Biochemist: The target is an AraC family transcriptional regulator from Eubacteriales, possibly just one domain of it.

Target sequence: MFLDMLDLENTKRLNQYVSGQVETIKEIHSLMTSDLKRHYTIKELSKQYLMNTTTLKSVFKAVYGMPIASCMKEYRMKLASNMLLQEDKSISEIAAAVGYKSQSKFTSAFRDIFQILPTAYQKLYRNQ

Starting minibinder: SSSERRRAFAAALVPIILDDMRERGESGEEVESLRRFIERNPERVLELLSRLFPNDDADFFSQ

This is the structural model for those sequences.
């Protein structure tokens, strides 16, 4: 009986810590995706969410399957791909909208994710 | 596979949880009690991870 009660306390404690860490990481992701022109440092996020930088990086990678920077790069490029197909904006304007100051860095990042240039992606998939 | 990836994830996550408890000021006895519990009950950690990633959709981002 005593061991069962201690096991129940530890099960509850583990569940609370795991669930709390995951919830916090989802909030961080939501914050970062809410304003793509704002680039948060790990230190800023750590201070705001009271989670040390090692924990933040490790739990984020565990929840999203990749480092923070990679996840945000994929998110920005996915949004950019939708804009290329649905909006009347220049490549430069789309790059700025998803948080890239340099069109050349945007083009490289897009190619890394989609394996073709933004203009080629637009030609292949946009309604004529 | 999914069982191996869950074990690797659990192994990486456990030290992080214990360190976070210490940084929040939890007593050393509480930290050690949880550490022993996890060592004796690895299936409990896997169970919690299953609730976070319920259908081995832990292939999220791993393509």
């Amino acid at each position: 009986m005593f061991l069962d009660m201690l096991d129940l306390e530890n099960t509850k404690r583990l569940n609370q810590y795991v669930s709390g860490q995951v919830e916090t990481i989802k909030e961080i992701h939501s914050l970062m995706t809410s304003d793509l022109k704002r680039h948060y440092t790990i230190k800023e996020l750590s201070k705001q969410y009271l989670m040390n930088t090692t924990t933040l990086k490790s739990v984020f990678k565990a929840v999203y399957g990749m480092p923070i920077a990679s996840c945000m790069k994929e998110y920005r490029m996915k949004l950019a791909s939708n804009m290329l197909l649905q909006e009347d904006k220049s490549i430069s304007e789309i790059a700025a909208a998803v948080g890239y100051k340099s069109q050349s860095k945007f083009t490289s990042a897009f190619r890394d994710i989609f394996q073709i240039l933004p203009t080629a992606y637009q030609k292949l998939y946009r309604n004529q | 596979s999914s069982s191996e990836r869950r074990r690797a994830f659990a192994a990486a996550l456990v030290p992080i949880i214990l360190d976070d408890m210490r940084e929040r000021g939890e007593s050393g006895e509480e930290v050690e009690s949880l550490r022993r519990f996890i060592e004796r009950n690895p299936e409990r950690v896997l169970e919690l991870l299953s609730r976070l990633f319920p259908n081995d959709d832990a292939d999220f981002f791993s393509q």

Every structure and effect here is predicted, and none rests on binding measurements.

The first trial is F37Y, in the binder's second helix, where the phenylalanine rests against target D7, N10 and T11. What happens?

Structural biologist: Predicted binding is about the same, so the starting sequence remains the working design. The pose shifts, and tyrosine keeps D7 and N10 while hydrogen bonding to T11. The site seems to tolerate a hydroxyl without rewarding it.

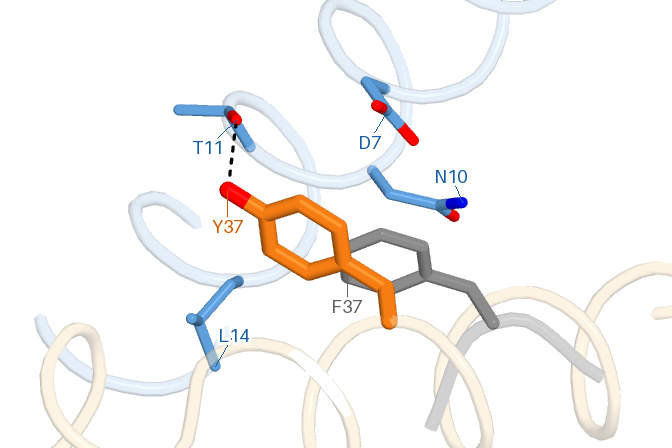
F37Y near target D7, N10, T11 and L14, with the old side chain gray, the new one orange and target residues blue. Throughout, dashed lines are the polar contacts of just the one model drawn; the discussion ignores those that don't recur across predictions.

Biochemist: In the same helix, S33 hydrogen bonds to target N10. What about S33R?

Structural biologist: That variant is predicted to bind more weakly. It finds no reliable placement, so I can only suggest that arginine is too long for this spot.

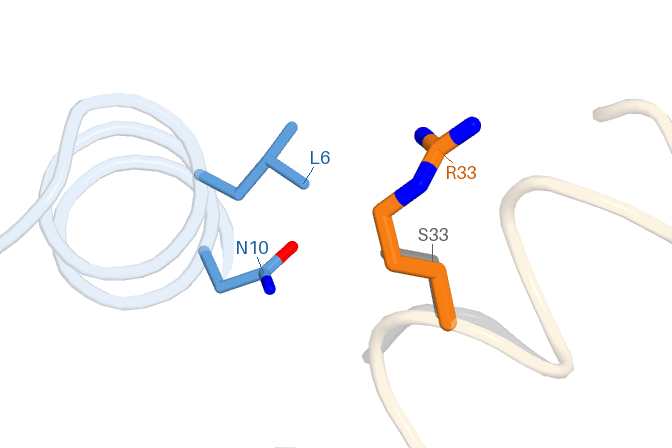
S33R beside target L6 and N10.

Biochemist: E26G changes a binder loop residue that hydrogen bonds to target Y17. How does it fare?

Structural biologist: Predicted binding hardly moves, and the mutation is left behind. Glycine makes no lasting contact, which suggests the bond is dispensable.

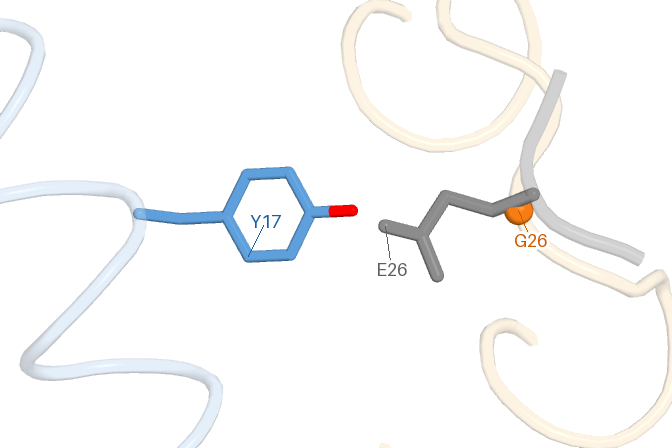
E26G with target Y17.

Biochemist: The binder's first helix also meets target Y17, through I17. And I17Q?

Structural biologist: Weaker binding is predicted, with an uncertain pose. A polar amide is probably a poor substitute for a branched hydrocarbon against that ring.

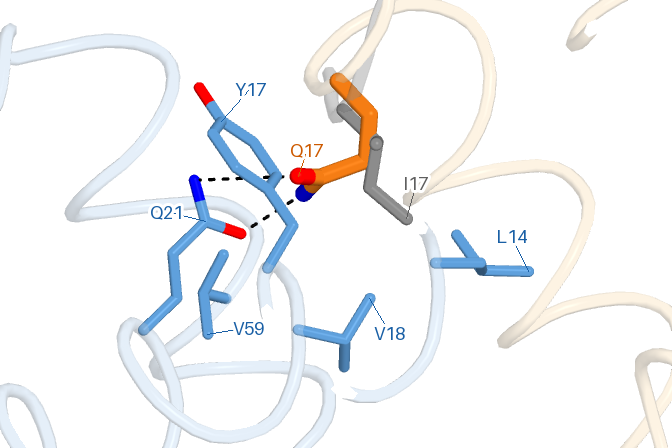
I17Q among target L14, Y17, V18, Q21 and V59.

Biochemist: One turn earlier, binder L13 only grazes target V18 and V59. What does L13M do?

Structural biologist: It is predicted to bind much more tightly and becomes the working design. Methionine settles against both valines, likely because its longer, flexible chain reaches where leucine falls short. The pose shifts too, bringing binder F9 onto target V22 and V63.

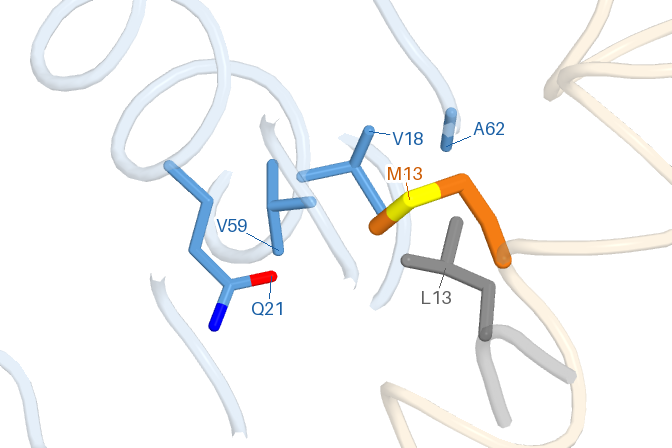
L13M among target V18, Q21, V59 and A62.

Biochemist: Binder I17 now touches target Y17 and V18. What about I17M?

Structural biologist: This one is predicted to bind far more weakly. Methionine keeps Y17 but trades V18 for L14, and binder L49 loses V18 as well. Taken with the glutamine result, this suggests isoleucine's compact, branched shape matters.

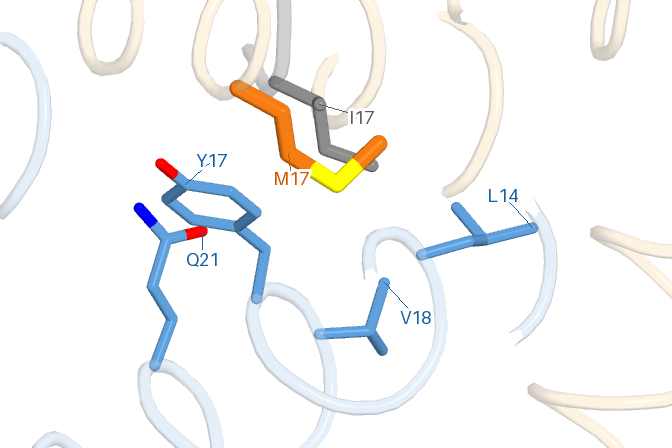
I17M with target L14, Y17, V18 and Q21.

Biochemist: Its neighbor I16 lies against target S58 and V59. How does I16K turn out?

Structural biologist: Much weaker binding is expected, and no dependable pose emerges. Lysine may fit badly because it puts a long, charged chain beside a valine.

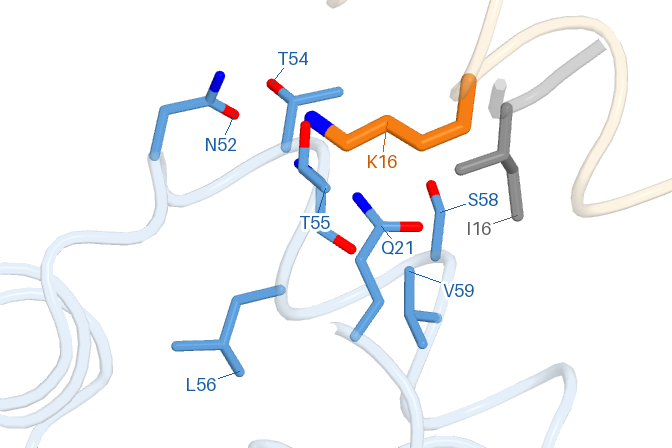
I16K overlaid on the earlier design's pose, with target Q21, N52, T54, T55, L56, S58 and V59.

Biochemist: Near the start of that helix, R5 hydrogen bonds to the backbone of target V63. And R5E?

Structural biologist: The variant is predicted to bind far more weakly, with no trustworthy placement. Arginine can donate a hydrogen bond to a backbone carbonyl and glutamate cannot, which may contribute, as may the reversed charge.

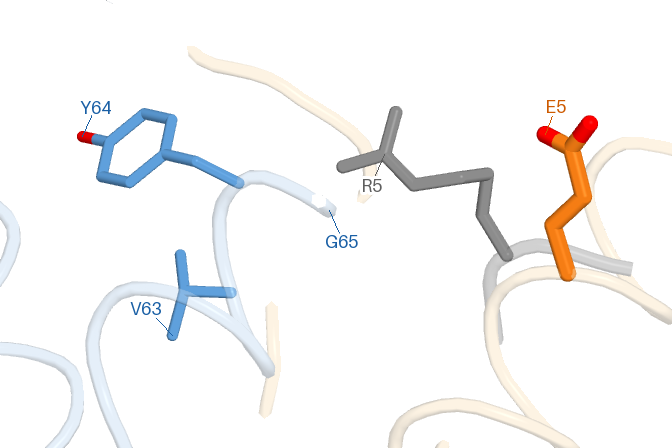
R5E overlaid on the earlier design's pose, near target V63, Y64 and G65.

Biochemist: Next, A12G comes with F37W. Binder A12 brushes target A62, while F37 now meets target D7, N10 and L14. What follows?

Structural biologist: Together they are predicted to bind more weakly. Glycine loses its contact, and tryptophan hydrogen bonds to D7 and keeps N10 but leaves L14. Binder S33 also loses its bond to N10. Glycine could loosen the helix or tryptophan could be too bulky; I can't separate the two.

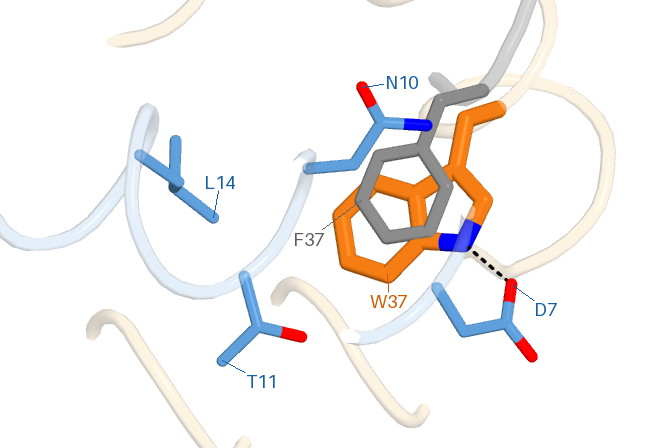
F37W with target D7, N10, T11 and L14.

Biochemist: What if that same phenylalanine changes alone, as F37Q?

Structural biologist: Binding is predicted to be much weaker, and the pose is unresolved. Since tyrosine was tolerated earlier, a six-membered aromatic ring probably supplies packing that glutamine cannot.

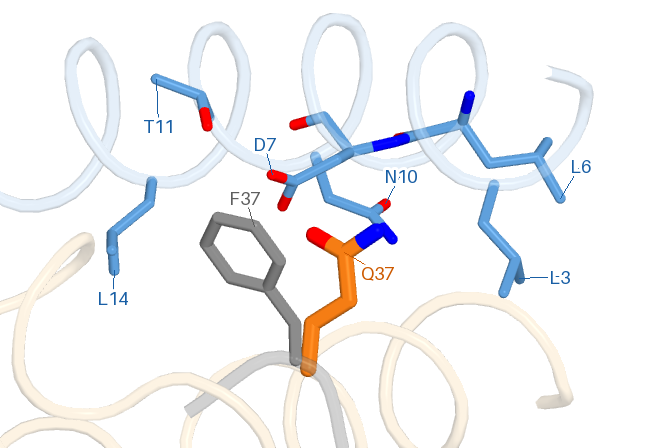
F37Q among target L3, L6, D7, N10, T11 and L14.

Biochemist: And A12V, at the alanine that skims target A62?

Structural biologist: The prediction is weaker binding. Valine reaches target S58, but binder F9 loses target V63 and binder D20 loses its bond to target Y17. The extra bulk may nudge the helix out of its seat.

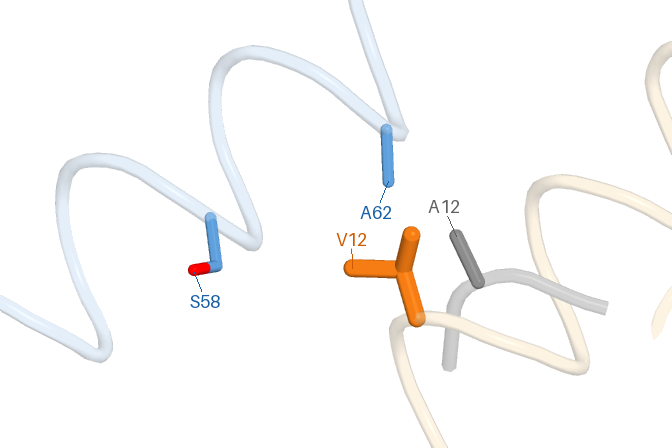
A12V beside target S58 and A62.

Biochemist: In the binder's third helix, L48 sits against target T11 and L14. What does L48I give?

Structural biologist: It is predicted to bind more tightly, so it joins L13M in the working design. Isoleucine touches the same residues, and the backbone of binder L34 gains a hydrogen bond to target N10. A subtly improved fit is plausible, though the contacts don't really explain the gain.

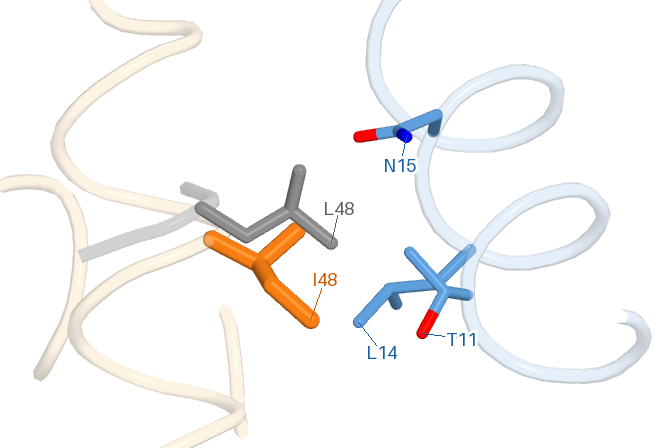
L48I with target T11, L14 and N15.

Biochemist: Back in the first helix, D20 leans on target Y17 and hydrogen bonds to it and to T55. How about D20Q?

Structural biologist: That mutation is expected to weaken binding. Glutamine gives up both partners for a bond to target Q21, and the new L34 bond disappears. The shorter carboxylate may bridge the two hydroxyls more easily.

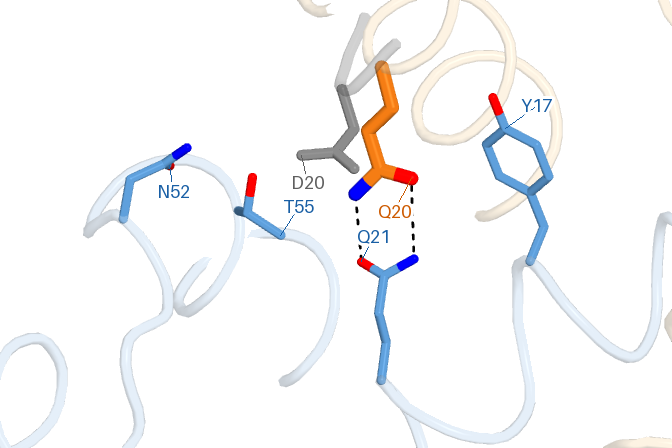
D20Q among target Y17, Q21, N52 and T55.

Biochemist: S33Y returns to the binder serine bonded to target N10. What is the result?

Structural biologist: The design is predicted to bind more weakly. Tyrosine keeps the bond and lies against target N10 and R13, but binder L34 loses N10 and binder M13 loses target V18. As with arginine, a large side chain here may displace its neighbors.

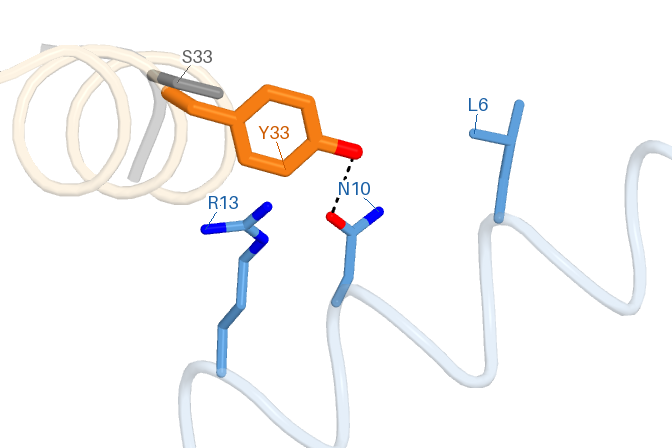
S33Y with target L6, N10 and R13.

Biochemist: Now R44M with P54L. In the binder, third-helix R44 forms a salt bridge with target D7, and loop residue P54 touches target K26. What happens?

Structural biologist: No real change in binding is predicted, and neither is kept. Neither new residue holds a contact, so the old ones look expendable, unless opposing effects cancel.

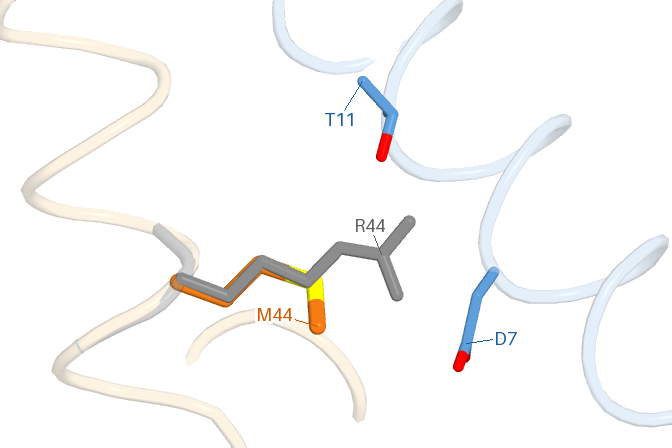
R44M near target D7 and T11.

Biochemist: What about I16M, at the binder isoleucine against target S58 and V59?

Structural biologist: Far weaker binding is predicted. Methionine keeps S58 but swaps V59 for T54, and the pose shifts, pulling binder F9 off target V22 and V63 and binder M13 off target V18. With lysine also faring badly, the site seems to prefer a short, branched side chain.

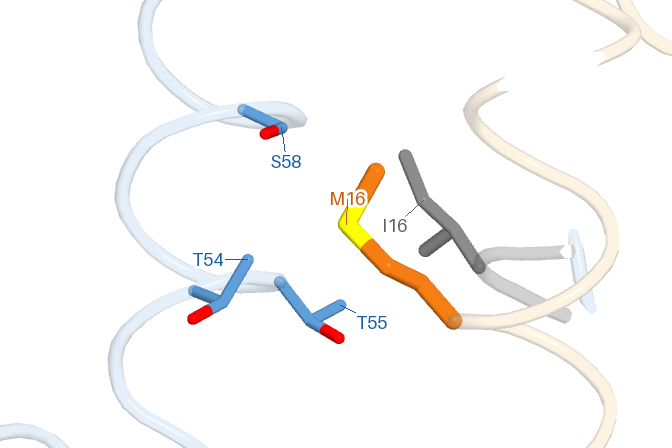
I16M with target T54, T55 and S58, the old binder overlaid on the new pose.

Biochemist: In the second helix, E30 lies along target R13 and forms a salt bridge with it. And E30I?

Structural biologist: Predicted binding stays about level, so the working design stands. Isoleucine still touches R13 without the charge pairing, suggesting that the salt bridge adds little.

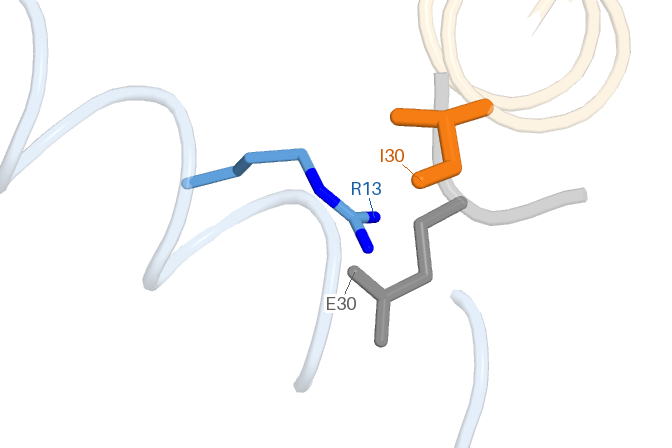
E30I beside target R13.

Biochemist: L52A comes with D59P. Binder L52, in the third helix, touches target N15 and V18, while D59, in a loop, has no persistent contact. How do they do?

Structural biologist: The pair is predicted to bind more tightly and is carried forward. Alanine keeps only V18, and proline stays off the target. Binder I17 gains target L14 and binder M21 gains target R13, although D20 loses its bonds to target Y17 and T55. A smaller residue may let the helices settle, or proline may stiffen the loop, but neither can take the credit alone.

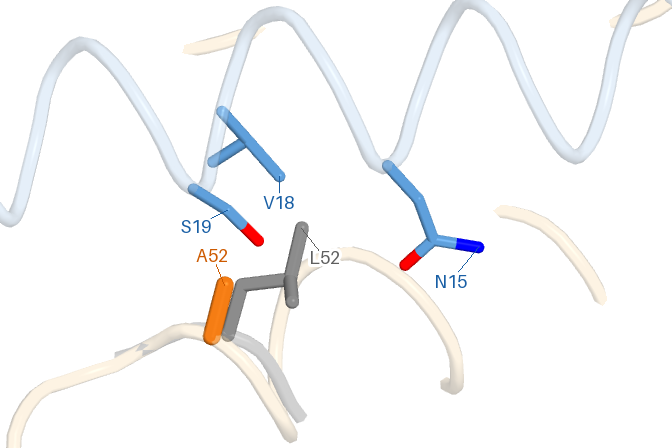
L52A with target N15, V18 and S19.

Biochemist: Which design comes out best overall?

Structural biologist: The one carrying L13M, L48I, L52A and D59P. It is predicted to bind much more tightly than the start, with a confidently modelled interface.

Final sequence: SSSERRRAFAAAMVPIILDDMRERGESGEEVESLRRFIERNPERVLEILSRAFPNDDAPFFSQ

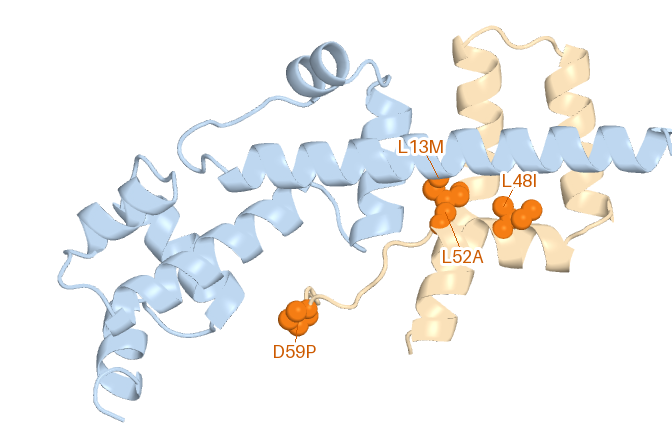
The whole final complex, with the target pale blue, the binder pale orange and the side chains that differ from the start as orange spheres.

Biochemist: So what does this target want from a binder?

Structural biologist: The predictions favor well-fitted hydrophobic side chains over target L14, Y17, V18, V22, V59 and V63. The binder's first helix supplies much of this: F9, methionine at 13 for reach, and branched isoleucines at 16 and 17. The third helix covers target L14 and V18, with isoleucine preferred to leucine at 48, and alanine at 52 favored when paired with proline at 59.

Around that core, they favor phenylalanine or tyrosine at binder position 37, small residues at 12 and 33, aspartate over glutamine at 20, and arginine over glutamate at 5. The charged contacts from binder E26, E30 and R44 appear to matter less. The predictions argue against long, unbranched side chains at 16 and 17, glutamine at 37, and added bulk at 12 or 33, even when it makes new contacts.